Q: The target is a DUF2726 domain-containing protein, with this sequence: MPLGCLASLFGLRDAPTPASPPSSPPPAEKRVPDSLPVAARRYFFSADENAFFRALEDALVGTGYRAFPNVRLNDLFTITDPAERGAVLGRLRDKHVDFVIVDAADHFRPLLAIELDGQSHRKAEQQYRDSVKDVIFRSGGLKLLRLPSRRYAVAELRGVLEREGLRGPR

The starting binder is this antibody Fv: VH: QITLKESGPTLVKPTQTLTLTCTVSGFSLLLPLVNWIRQPPGKALEWLGVIFVNGKTNYNAAFMSRLTITKDNSKNQVVLTMNNMDPVDTATYYCARKTDNDDSFALAYWGQGTLVTVSS VL: DIQMTQSPSSLSASVGDRVTITCKASQDIDDDLAWYQQKPGKAPKLLIYDASTRYTGVPDRFSGSGYGTDFTFTISSLQPEDIATYFCQQYDTIPFTFGQGTKLEIK

Co-folded model of the target and the binder:
Amino acid sequence: MPLGCLASLFGLRDAPTPASPPSSPPPAEKRVPDSLPVAARRYFFSADENAFFRALEDALVGTGYRAFPNVRLNDLFTITDPAERGAVLGRLRDKHVDFVIVDAADHFRPLLAIELDGQSHRKAEQQYRDSVKDVIFRSGGLKLLRLPSRRYAVAELRGVLEREGLRGPR
Amino acid sequence: QITLKESGPTLVKPTQTLTLTCTVSGFSLLLPLVNWIRQPPGKALEWLGVIFVNGKTNYNAAFMSRLTITKDNSKNQVVLTMNNMDPVDTATYYCARKTDNDDSFALAYWGQGTLVTVSS
Amino acid sequence: DIQMTQSPSSLSASVGDRVTITCKASQDIDDDLAWYQQKPGKAPKLLIYDASTRYTGVPDRFSGSGYGTDFTFTISSLQPEDIATYFCQQYDTIPFTFGQGTKLEIK
């Protein structure tokens, strides 16, 4: 036998029923839309990037090194001052470097970053972004090598890499 | 809160070297860009140059042979040096900072300006 | 260098009038254009950037439009405090360049 009716006290009735609250702002919906306006790119590389990457991979045969393309700076650098995290993190996340040479025998440790420089632009935005990137690499202690965007022979790339201190084929 | 202030005002004789210091406060010079601009009396503004985060500079070609911009992040200072001053260089000189948006180079923050007079 | 040609060089209008100033770039500058207000003896103040975006705190009577080479600045209802010289500036390509200015007077 429930006793619930006696638990209803006849205290002072009862402030007026509050007006219905406004609808809560919707929480972030967990659903994903049925579709988004995206399509896959047909090619990952431009023609020059494709040729360079093929030549770079060939130059690294027998060295124990590997090349990774289009690496985010956030995957290469960590923030050393927590107070500056907000300002710096966004810039690490929105910047890439064209290629990174890693030592596959040493847990893929980054050794050298390579940027292919196209024709110079006078756009201030590009110059600013490049200047920030330069300081990130300098501060973080990973060398950034800037090369002209053109075709390279495999032997030519081996020579470039050896001048940067990377060992040749074994 | 964000402020820029040019040193001066300055009287300079023809052929002498002008040195102006822009002292900033309310922000760090690590990432924001500070530009130098001048305005001859009654005339349009002339952009002089900028120093980028990596220390590279771009100067207006009309002035580049005699213009140097440097900065000291620890002192919150950006310094303009202009050699071989001439009476036509008489102007109000401004330092100005771009907007906080990395994609825009509009000049959102200006110093009050400093008058540089070049005469014998 | 990109030349910025501004017109008119001066104009007079009454309080409440709609005022239009144009700026033409000698090359395509996308939307990398700012508009400034300068009162006598003062530094310029940024009003509009990226051709059409009002800077923080700028009254909504000020607006801008354009893309490429032809840009327009508008004051929808002129106020007495709007007496100033107005400049456009491109920041697409270094060196940055300014228009010659439009001196605005109130009748």

Where do they meet?

A: The site is mostly helical. VH surrounds target Tyr128 and reaches Arg91, Ser131 and Asp134, while VL meets the loop residues Arg122 and Lys123 and the neighbouring Ala124. All structures and binding outcomes here are predictions, with no measurements behind them. Numbering is sequential along each chain. Binder residues are marked VH or VL, and unmarked residues are the target's. Each variant is compared with the incumbent, the best design so far.

Q: What would you expect VH N54S to do to binding?

A: Probably weaken it. VH Asn54, in CDR-H2, rests against Ser131 and hydrogen-bonds to Asp134. Serine may be too short to keep that bond, but the variant has no reliable pose to confirm this. The starting design stays.

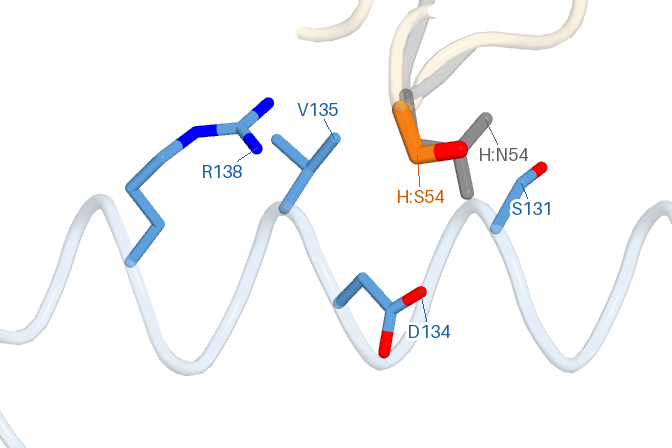
VH N54S near Ser131 and Asp134, with the old side chain gray, the new one orange and target residues blue. Dashes in these pictures mark polar contacts in a single prediction; the text follows the consensus of the predictions, so the two can differ.

Q: Is binding better after VH N54Y with VH F105R?

A: No, it is predicted to be worse. Besides replacing the partner of Asp134, this puts a charge where VH Phe105, in CDR-H3, lies against Ala124, Glu125 and Tyr128. Either substitution could hurt, and the new contacts are uncertain.

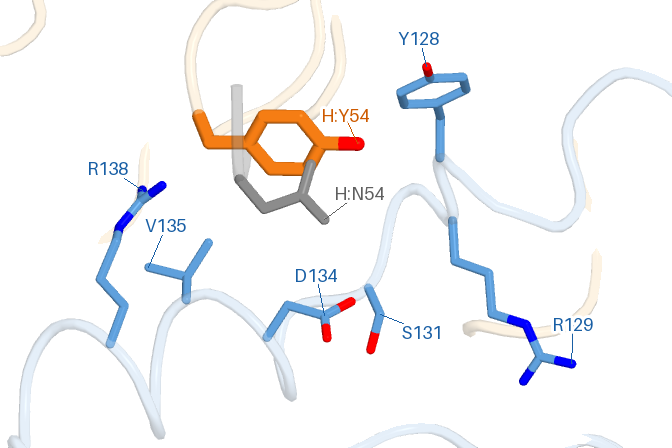
VH N54Y near Ser131, Asp134 and Arg138.

Q: Does binding rise after VH F52A with VH N54H?

A: No, predicted binding falls. VH Phe52, in CDR-H2, covers Gln127, Tyr128 and Ser131. Alanine would fill much less space, and histidine may not reproduce the asparagine's hydrogen bond, but neither can be placed with confidence or blamed alone.

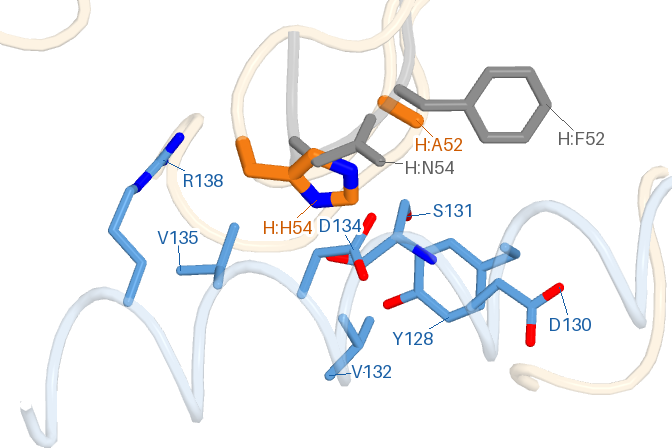
VH F52A and N54H laid onto the earlier design's pose, near Tyr128, Ser131 and Asp134.

Q: What effect would you expect from VH F52L?

A: Probably next to none, so the incumbent stays. The pose is uncertain, but leucine may offer enough hydrophobic surface to stand in for the ring against Gln127, Tyr128 and Ser131.

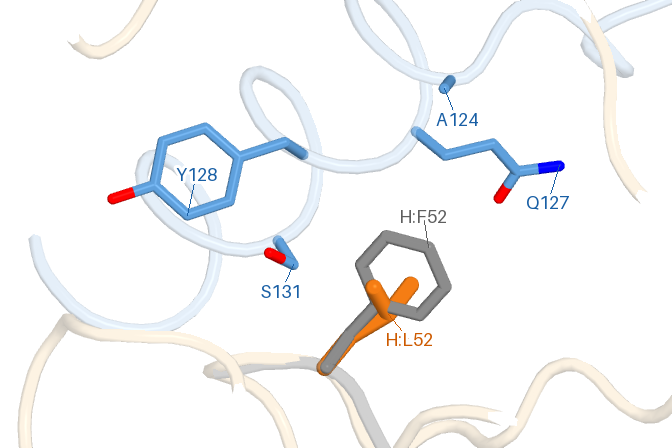
VH F52L beside Gln127, Tyr128 and Ser131.

Q: Is binding better after VH F52Q, or not?

A: It is worse in the prediction. No dependable pose emerges. Since glutamine is roughly leucine's size, its polarity is a plausible reason that it suits the patch by Tyr128 less well.

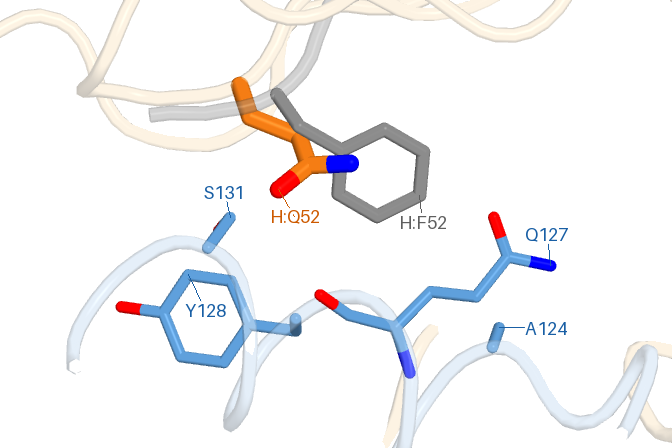
VH F52Q laid onto the earlier design's pose, beside Gln127, Tyr128 and Ser131.

Q: Can you determine whether binding rises after VH P32Y?

A: Yes, predicted binding rises greatly, and this becomes the incumbent. VH Pro32, in CDR-H1, has no steady target contact, and the tyrosine only grazes Arg91 and Tyr128. More changes around it: VH Leu30 gains contact with Val135, VH Leu31 gains a backbone hydrogen bond to Arg91, VH Val53 trades Tyr128 for Val132, and VH Asp102 loses contact with Tyr128. Removing the proline may let the loop settle into a better shape.

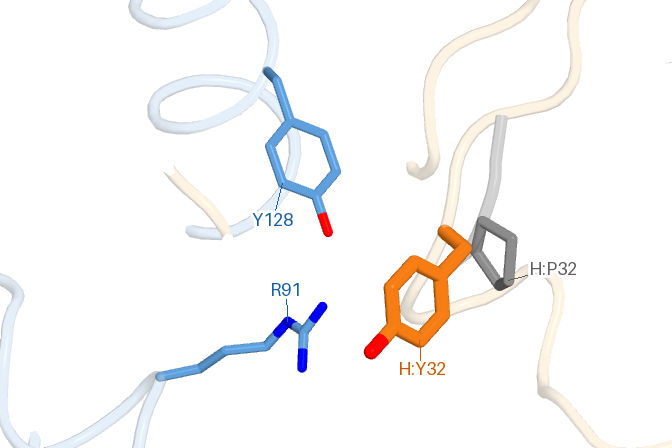
VH P32Y beside Arg91 and Tyr128.

Q: What should VH N54T with VH K56R do?

A: Probably weaken binding a great deal. In the incumbent, VH Asn54 touches Ser131 and hydrogen-bonds to Asp134, which VH Lys56, also in CDR-H2, only brushes. The variant's pose is unresolved. Losing the asparagine would fit the earlier results, though the arginine may contribute.

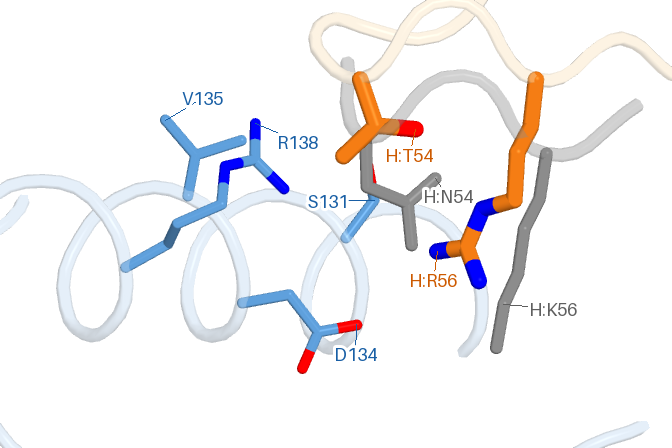
VH N54T and K56R near Ser131 and Asp134.

Q: Is binding better with VH L31A and VH D102E?

A: No, it is predicted to be far worse. VH Leu31 lies against Ala87 and Arg91. Alanine loses that packing and the backbone hydrogen bond to Arg91, keeping the one to Tyr128. VH Asp102 forms salt bridges with Arg91 and Lys95, whereas glutamate keeps only the latter and stays near the like-charged Asp94. Both positions let go of Arg91, so their effects cannot be separated.

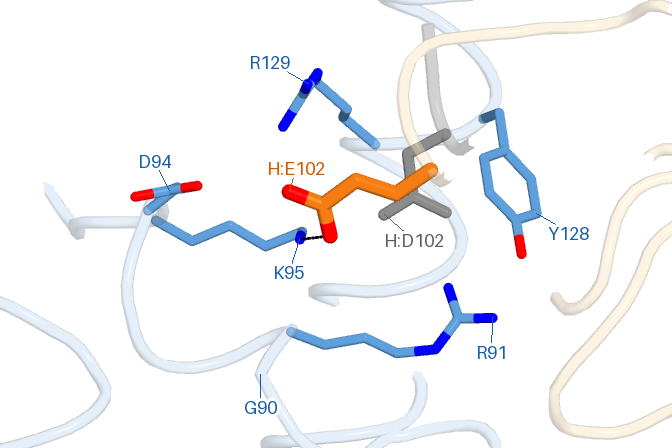
VH D102E near Arg91, Asp94 and Lys95.

Q: Does binding rise after VH F105M?

A: Yes, computed binding rises, and the substitution is carried forward. Methionine meets Ala124, Glu125 and Tyr128 just as phenylalanine does, while VH Asn58 loses its hydrogen bond to Gln127. The contacts do not explain the gain, although a flexible chain may fit this surface better than a rigid ring.

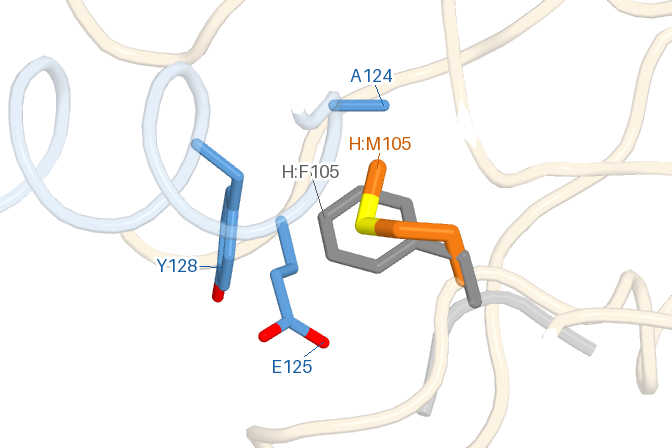
VH F105M beside Ala124, Glu125 and Tyr128.

Q: What would you expect of VH F52T with VH K56R?

A: Probably much weaker binding. Small, polar threonine seems a poor replacement for the ring against Gln127, Tyr128 and Ser131, but there is no trustworthy pose. VH K56R, near Asp134, again accompanies a large drop and cannot be assumed harmless.

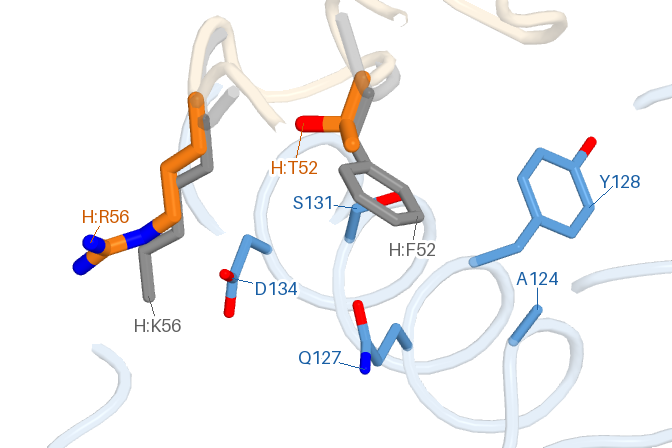
VH F52T and K56R near Tyr128, Ser131 and Asp134.

Q: Is binding better after VH V53P with VH D102E?

A: Better, yes, by prediction, and both join the incumbent. VH Val53 touches Ser131, Val132 and Val135, and proline exchanges Val135 for Tyr128. Its neighbour VH Asn54 gains side-chain and backbone hydrogen bonds to Ser131 and a backbone bond to Arg138, so proline may hold CDR-H2 in a useful shape. VH Asp102 here bridges only to Arg91. Glutamate also packs against that residue and reaches Lys95, still near Asp94, while VH Leu31 loses its packing with Arg91. Neither substitution can take the credit alone.

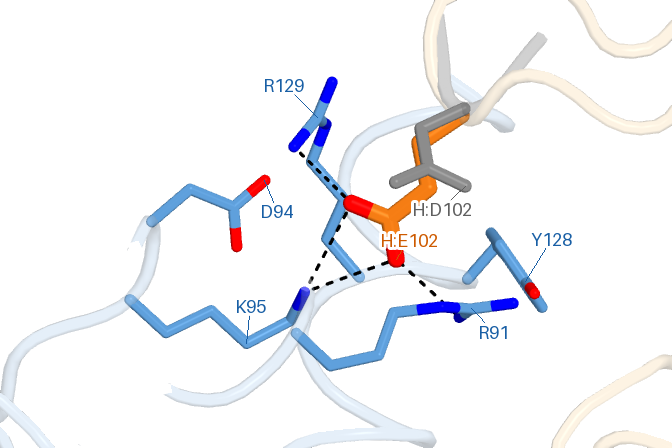
VH D102E with Arg91, Asp94 and Lys95.

Q: Does binding rise with VH L33V and VL D32E?

A: No, predicted binding stays about flat, and neither is kept. Valine preserves the leucine's contact with Tyr128. In CDR-L1, glutamate preserves the aspartate's salt bridge to Lys123 but comes near the like-charged Glu125. VH Leu31 also picks up a backbone hydrogen bond to Arg91, with no evident net benefit.

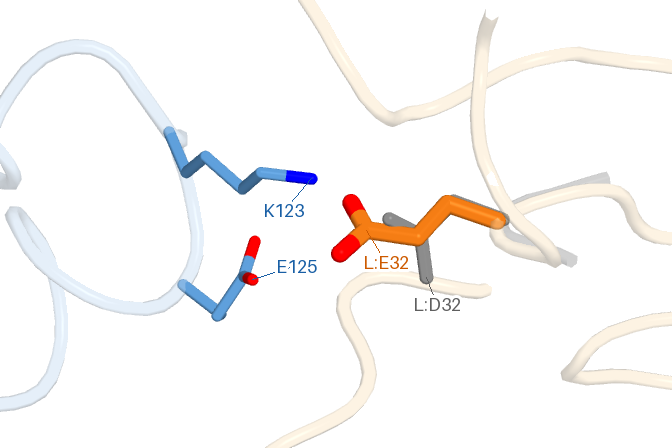
VL D32E near Lys123 and Glu125.

Q: What would VH L31Y with VH P53L do, if anything?

A: Probably weaken binding sharply. Tyrosine keeps the contacts with Ala87 and Tyr128 and adds Glu84, Val88 and Arg91. Leucine keeps the proline's packing and adds a backbone hydrogen bond to Ser131, and VH Asn58 regains Gln127. However, VH Leu30 leaves Val135, VH Tyr32 loses a hydrogen bond it now makes to Arg91, and VH Asn54 loses its backbone bond to Ser131. The contacts do not readily explain so large a drop, though the bulkier residues may strain the loops.

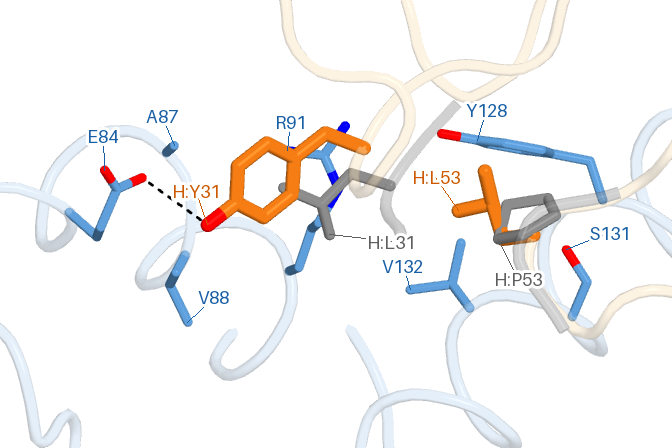
VH L31Y and P53L near Glu84, Arg91, Tyr128 and Ser131.

Q: Is binding better after VH Y32D?

A: Not better, but about unchanged in the prediction, so tyrosine stays. Aspartate replaces the hydrogen bond to Arg91 with a salt bridge and hydrogen-bonds to Tyr128. VH Leu31 gains a backbone bond to Arg91, while VH Met105 loses Tyr128 and VL Asp92 loses a backbone bond with Ala124. That such different residues fare alike suggests the earlier gain here comes largely from removing proline.

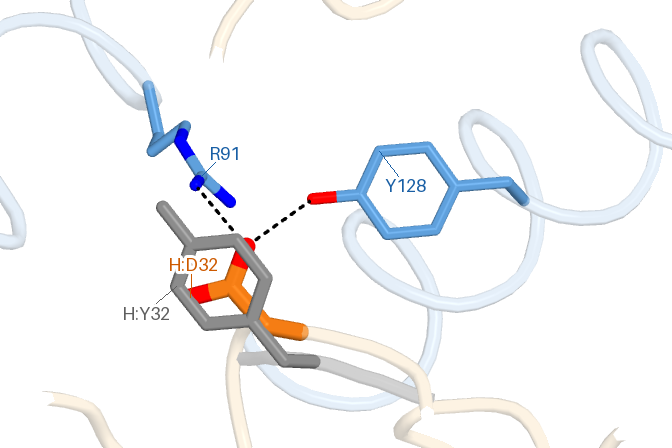
VH Y32D beside Arg91 and Tyr128.

Q: Does binding rise after VH F52I with VL D30Q?

A: No, it is predicted to fall. Isoleucine keeps Gln127 and Ser131 but misses Tyr128, and glutamine reduces a CDR-L1 salt bridge with Lys123 to a glancing contact. VH Met105 also loses Tyr128, and the backbone bonds from VH Asn54 to Arg138 and VL Asp92 to Ala124 disappear, although VH Asn58 regains Gln127. Either substitution could be responsible.

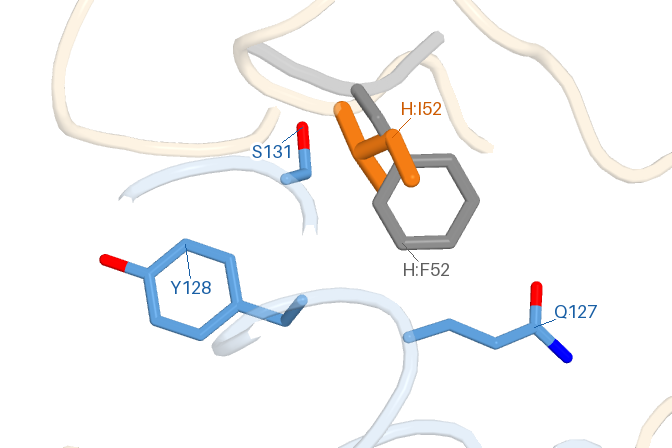
VH F52I beside Gln127, Tyr128 and Ser131.

Q: What would you expect VH E102K to do?

A: Probably little, and the incumbent stays. Lysine gives up the salt bridges to Arg91 and Lys95 and only skims Asp94 and Glu125. Relief from repulsion by Asp94 may offset the loss, or those bridges may be worth little.

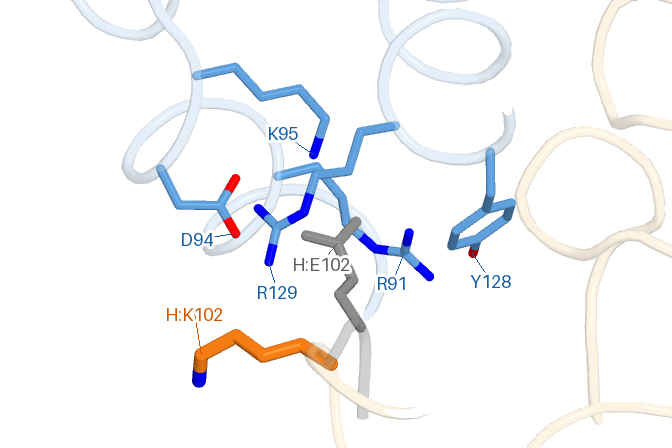
VH E102K near Arg91, Asp94 and Lys95.

Q: Which design is best overall?

A: The one carrying VH P32Y, V53P, D102E and F105M. It has a confidently modelled interface and is predicted to bind far better than the start. Its sequence is: VH: QITLKESGPTLVKPTQTLTLTCTVSGFSLLLYLVNWIRQPPGKALEWLGVIFPNGKTNYNAAFMSRLTITKDNSKNQVVLTMNNMDPVDTATYYCARKTDNEDSMALAYWGQGTLVTVSS VL: DIQMTQSPSSLSASVGDRVTITCKASQDIDDDLAWYQQKPGKAPKLLIYDASTRYTGVPDRFSGSGYGTDFTFTISSLQPEDIATYFCQQYDTIPFTFGQGTKLEIK

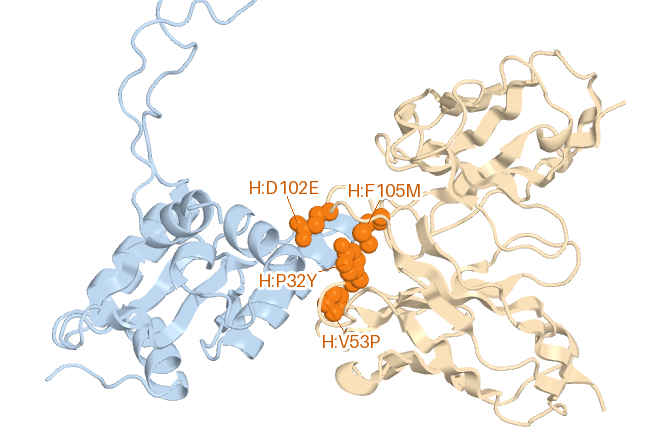
The whole final complex, with the target pale blue, the binder pale orange and side chains that differ from the start as orange spheres.

Q: What does this target want from a binder?

A: The predictions favor hydrophobic packing around Tyr128, bordered by polar contacts. That means phenylalanine or leucine at VH 52, methionine over phenylalanine at VH 105, and leucine or perhaps valine at VH 33. They favor asparagine at VH 54, facing Ser131 and Asp134, and tyrosine or aspartate at VH 32. Leucine at VH 31 and proline at VH 53 look useful, though only paired substitutions support them. VL Asp30, VL Asp32 and VL Asp92 complement Lys123, but their individual worth is unknown, and VH 102 tolerates either charge.

The predictions argue against proline at VH 32, small or polar residues at VH 52, and replacing VH Asn54. They also caution against adding bulk at VH 31 and VH 53 together, even when it brings new contacts.